Q: The target is alkylmercury lyase from Actinomycetes: MRIELLASPGCPNAEFARQTVTDCLAALGIDEPIIDRVGRYPSPTVLINGIDVMRPEDEVSIGDECRLDPPTPQRVLDALRGQRPNRT

The starting nanobody is: EVQLVESGGGVVQPGGSLRLSCAASGFTSDISFLYWYRQAAGIERELIASIVGEDITNYADSVKGRFTISRDNSENTMYLQMNSLRAEDTGLYYCVKRNYSYSGFGGPIVSTHWGQGTLVTVSS

Predicted complex (target, then binder):
Amino acid sequence: MRIELLASPGCPNAEFARQTVTDCLAALGIDEPIIDRVGRYPSPTVLINGIDVMRPEDEVSIGDECRLDPPTPQRVLDALRGQRPNRT
Amino acid sequence: EVQLVESGGGVVQPGGSLRLSCAASGFTSDISFLYWYRQAAGIERELIASIVGEDITNYADSVKGRFTISRDNSENTMYLQMNSLRAEDTGLYYCVKRNYSYSGFGGPIVSTHWGQGTLVTVSS
Repeated sequence: MRIELLASPGCPNAEFARQTVTDCLAALGIDEPIIDRVGRYPSPTVLINGIDVMRPEDEVSIGDECRLDPPTPQRVLDALRGQRPNRT
Repeated sequence: EVQLVESGGGVVQPGGSLRLSCAASGFTSDISFLYWYRQAAGIERELIASIVGEDITNYADSVKGRFTISRDNSENTMYLQMNSLRAEDTGLYYCVKRNYSYSGFGGPIVSTHWGQGTLVTVSS
């Protein structure tokens, strides 16, 4: 499982996004690192296995705009649970 | 404002059971992060159980299999069922809520709210 936090310098909410992901990982008992990527991204963006948790059907955007839709706990939890192995 | 009130602490023999309750105002049907911490004398507070939503739970190894965290959304109440109690479970037990709130352009804020604690004493 790959967990990425994409952030641009000068945009707010990257720390909030980190806290949200950290809380969700702890709640699910997942011991995976958060990979920080700083650069020209729509910020903040949380990717779970390359999928934007807030826009799961869209391609990852290019640009450096500050997002008004930061990751929510519910979206992060849903993405993390959807990536877990499902056993019958 | 979130208010947290613990109850259910007391004196119990080893092997006994207790059920702690935490009444919280401000519970919502949205995702809530709820926790039980405990603190024995001279030791840092230890996170022992967490619940997110209705069924996402996690436990410290020291209590796994003996303690069960749960919540009742209709009563805005979180519970900790403590079974097979041991002397080392003695301590002050706190309920804790992590609150996510949004404040317009400035973005969301994370805050942590603590109850006053309820004392559990396990002794013969």

A: Every structure and outcome here is computed by a model, not measured in an assay.

Q: With residues numbered sequentially along each chain, what does the binder substitution Y35→I do?

A: It is predicted to be neutral, so the starting design remains the parent, the best so far. Y35 in CDR1 only grazes the target's D23, and isoleucine makes no lasting contact, so there may be little to lose.

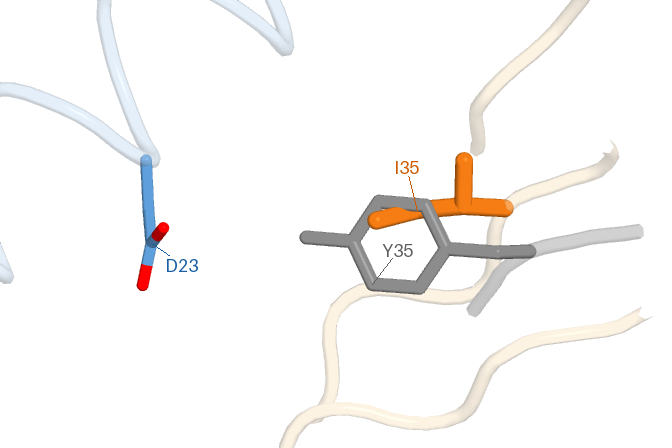
Y35→I near target D23, with the old side chain gray, the new one orange and target residues blue. Dashes in these pictures mark polar contacts in a single prediction; the text follows the consensus of the predictions, so the two can differ.

Q: What about I31→F, also in CDR1?

A: The calculation strongly favors it, and it becomes the parent. Isoleucine rests only on the target's P73, while phenylalanine also reaches Q74 and L77. The larger ring probably covers this partly nonpolar helix surface better.

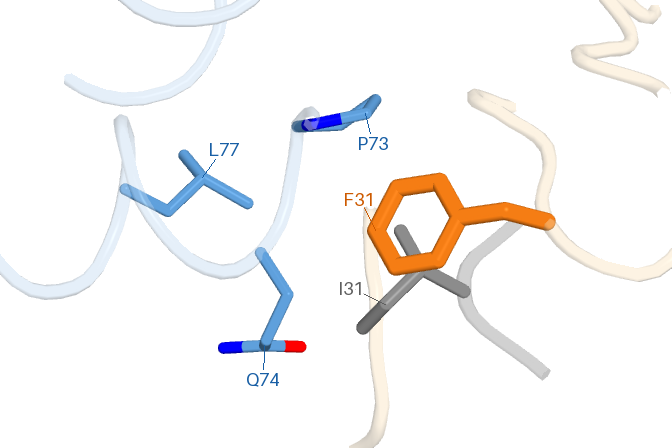
I31→F with target P73, Q74 and L77, the old binder overlaid on the new pose.

Q: And F31→H?

A: It scores far below the parent, so F31 stays. The variant cannot be placed reliably on the target. Histidine may be too polar to replace phenylalanine against the target's P73, Q74 and L77.

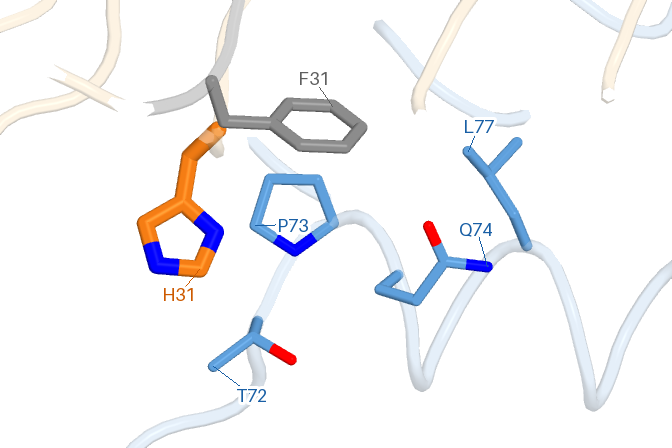
F31→H with target T72, P73, Q74 and L77.

Q: How does G107→R in CDR3 fare?

A: It scores level with the parent and is not kept. Glycine just brushes the target's N13 and P70, and arginine finds no stable partner.

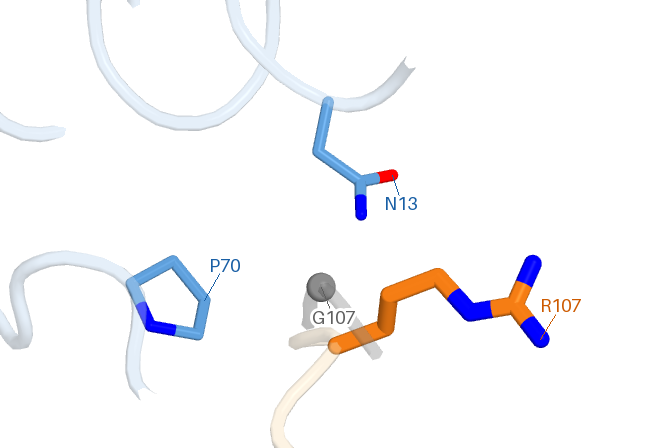
G107→R with target N13 and P70.

Q: What happens with F33→L in CDR1?

A: It is computed to be highly unfavorable and is dropped. F33 lies against the target's D23, C24, A27 and P73, spanning two helices. The leucine variant has no dependable pose, but a smaller, branched side chain plausibly fills that space poorly.

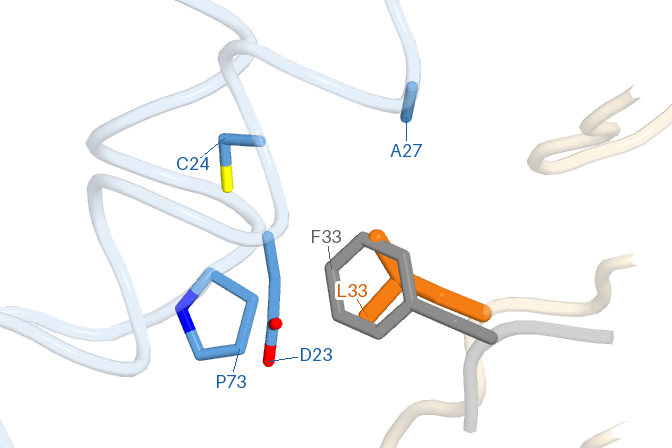
F33→L with target D23, C24, A27 and P73.

Q: And G107→E?

A: The predicted effect is positive, making this the parent. Glutamate, like glycine, has no firm hold on the target. Elsewhere, binder Y35 gains a hydrogen bond to target D23 and binder Y100 meets target Q19, while binder I56 leaves target L28 and L77. No direct contact explains the gain.

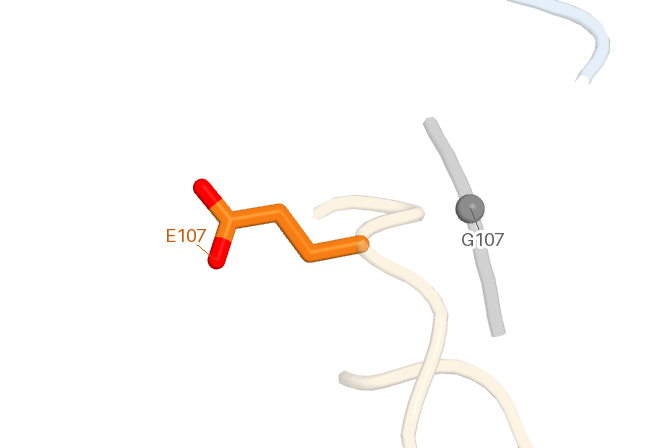
G107→E, with the old binder overlaid on the new pose and no target residue near enough to draw.

Q: What does F33→A do?

A: The calculation strongly disfavors it, and F33 is retained. No trustworthy pose emerges, though a methyl group presumably cannot replace the ring's packing against target D23, C24, A27 and P73.

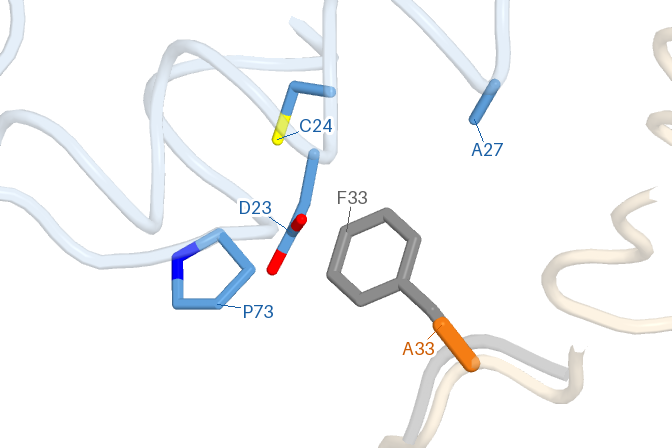
F33→A with target D23, C24, A27 and P73.

Q: How about Y102→I in CDR3?

A: It is predicted to be neutral, leaving the parent unchanged. Here the tyrosine only skims the target's F16, P70, P71 and T72, which may be why an isoleucine without persistent contacts does about as well.

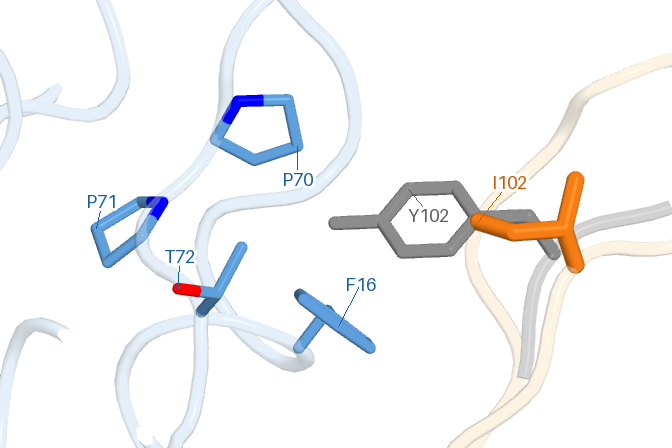
Y102→I with target F16, P70, P71 and T72.

Q: What comes of I109→T in the same loop?

A: It scores above the parent and replaces it. Both side chains only graze the target's F16, so local contacts do not explain this. Elsewhere, binder I56 regains target L77 and binder Y102 meets target P73, while binder Y35 and V110 lose their respective contacts with target D23 and F16.

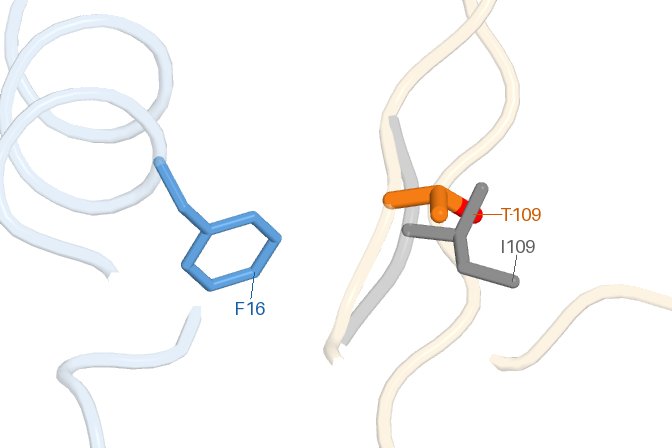
I109→T with target F16.

Q: And Y100→H, also in CDR3?

A: The predicted effect is strongly negative, so Y100 stays. Tyrosine nestles against the target's F16, T20, D23 and P73, hydrogen bonding to D23 and the backbone of Q19 and T20. Histidine bonds to T20 and D23 but loses F16 and the backbone bonds, suggesting that tyrosine's reach matters.

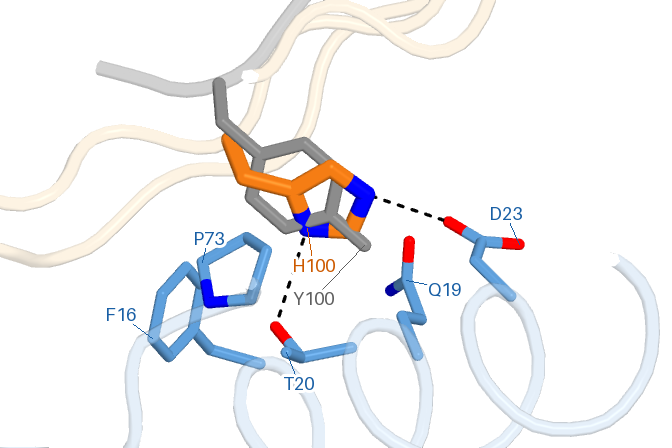
Y100→H with target F16, Q19, T20, D23 and P73.

Q: How does the round with F33→W go?

A: It scores far below the parent and is set aside. Tryptophan keeps the target's D23, C24 and P73 but trades A27 for L77, and binder Y100 loses its bonds to the target backbone. The bulkier ring may disturb the neighboring fit.

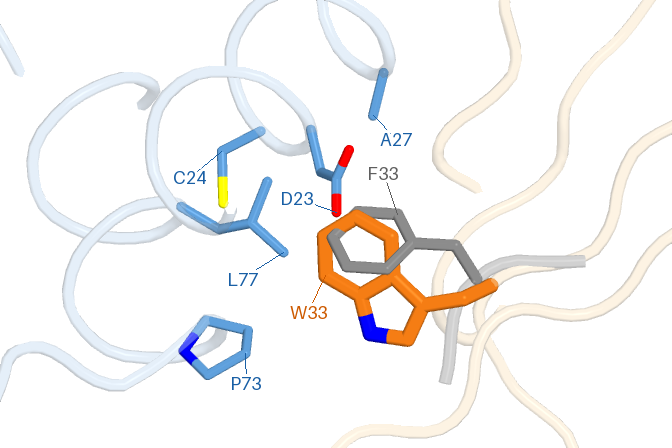
F33→W with target D23, C24, A27, P73 and L77.

Q: What about Y100→R?

A: It is predicted to be highly deleterious and is not kept. The pose is uncertain. Arginine could in principle pair with the target's D23, but it probably cannot reproduce the ring's packing against target F16 and P73.

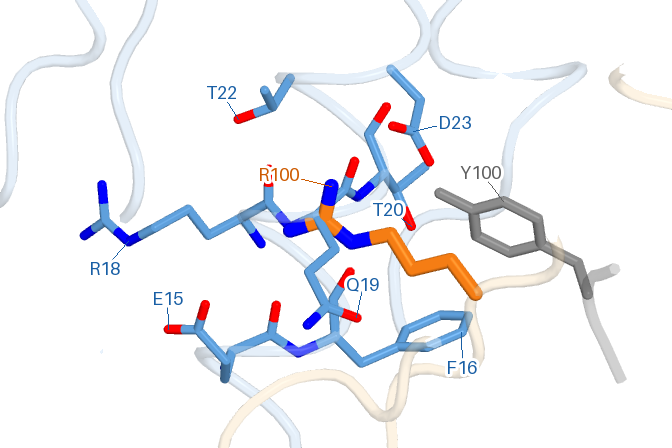
Y100→R overlaid on the parent's pose, with target residues including F16, Q19, T20 and D23.

Q: And Y100→L?

A: The calculation strongly disfavors it, and the parent stands. There is no reliable pose to inspect, but leucine lacks both tyrosine's ring and its hydroxyl, so hydrophobicity alone seems insufficient.

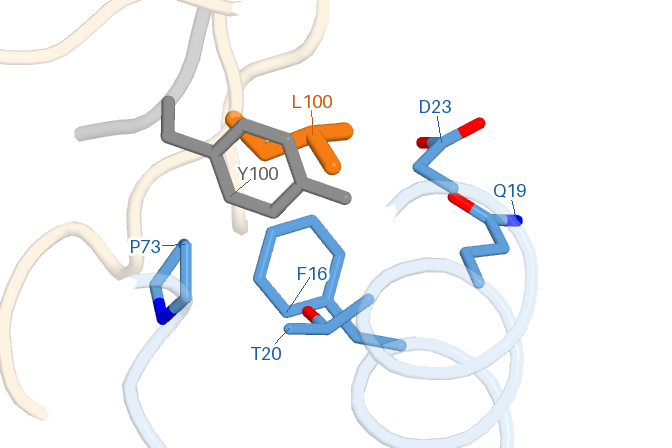
Y100→L with target F16, Q19, T20, D23 and P73.

Q: What does I56→V do in CDR2?

A: It is computed to be unfavorable, so I56 remains. Isoleucine touches the target's A27, L28, L77 and R81. Valine, one carbon smaller, keeps only L28 and likely leaves this patch underfilled.

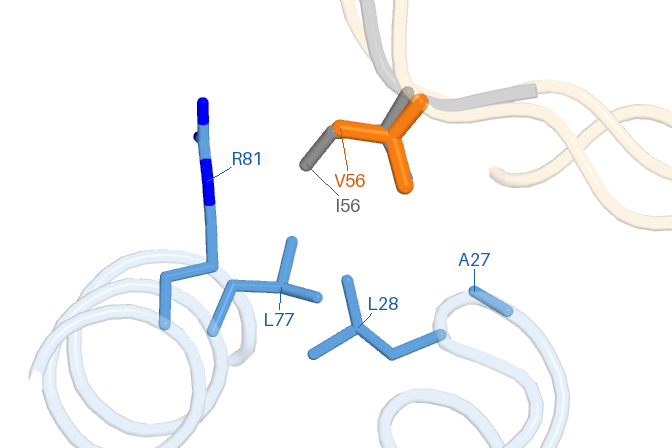
I56→V with target A27, L28, L77 and R81.

Q: How does R98→N in CDR3 compare?

A: It scores below the parent and is dropped. Arginine forms a salt bridge with the target's D23. Asparagine still touches and hydrogen bonds to D23, so the missing charge may be the cost, although some CDR2 contacts also disappear.

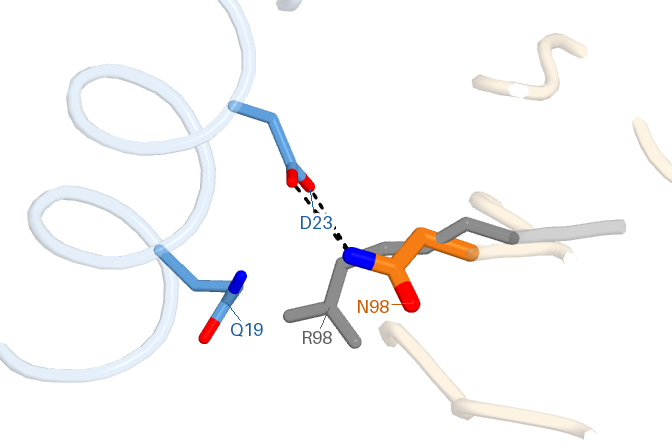
R98→N with target Q19 and D23.

Q: What does F31→H do on the current parent?

A: Its predicted effect is again strongly negative, and F31 stays. This time there is a pose, in which histidine holds none of phenylalanine's contacts with target P73, Q74 and L77. That fits a preference for a nonpolar ring.

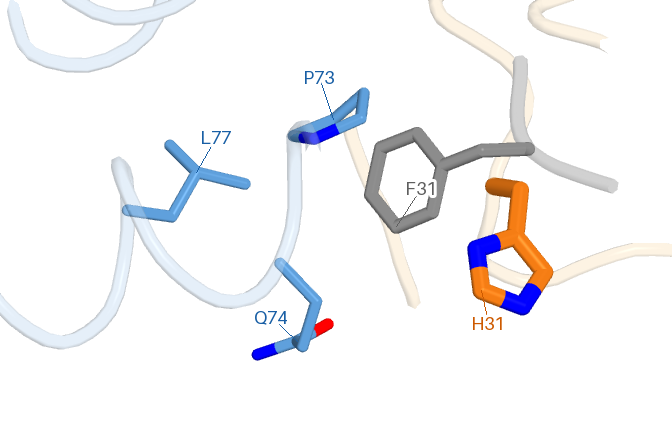
F31→H with target P73, Q74 and L77.

Q: And I56→S?

A: It is disfavored by the calculation and not carried forward. Serine hydrogen bonds to the target's R81 but gives up isoleucine's packing, and binder N58 loses its bond to the backbone of target A26. The new polar contact apparently does not compensate.

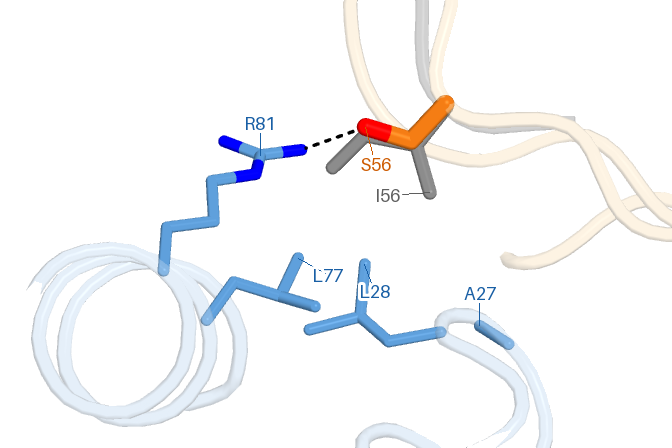
I56→S with target A27, L28, L77 and R81.

Q: Which design ranks highest overall?

A: The one carrying I31→F/G107→E/I109→T, which scores far above the start and has a moderately confident predicted interface: EVQLVESGGGVVQPGGSLRLSCAASGFTSDFSFLYWYRQAAGIERELIASIVGEDITNYADSVKGRFTISRDNSENTMYLQMNSLRAEDTGLYYCVKRNYSYSGFGEPTVSTHWGQGTLVTVSS

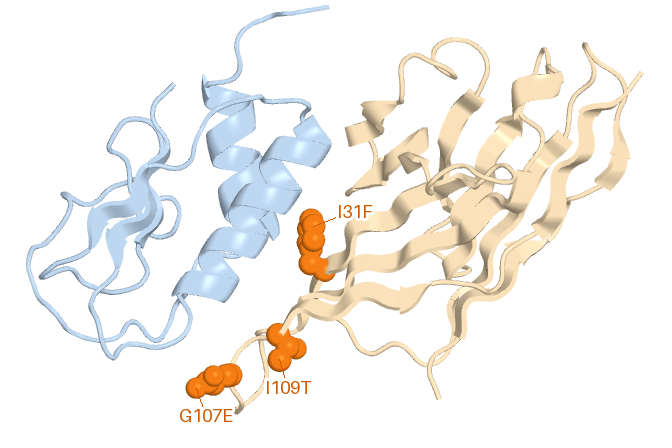
The whole complex, with the target pale blue, the binder pale orange and the side chains of I31→F/G107→E/I109→T as orange spheres.

Q: What does this target want from a binder?

A: The predictions favor closely fitted nonpolar side chains over the target's A27, L28, P73 and L77, with polar partners for its D23.

On the binder, that means phenylalanine at 31, ahead of isoleucine or histidine, and phenylalanine at 33, where smaller and larger replacements both score far lower. Tyrosine at 100 combines packing with hydrogen bonds, and histidine, arginine and leucine all fall well short of it. Isoleucine at 56 and arginine at 98 are also preferred, by smaller margins. Glutamate at 107 and threonine at 109 are favored without a clear structural reason, while 35 and 102 tolerate isoleucine in the parents where it is tried.

The changes to avoid, by these predictions, are replacing the rings at 31, 33 and 100, shrinking 56 and removing the charge at 98.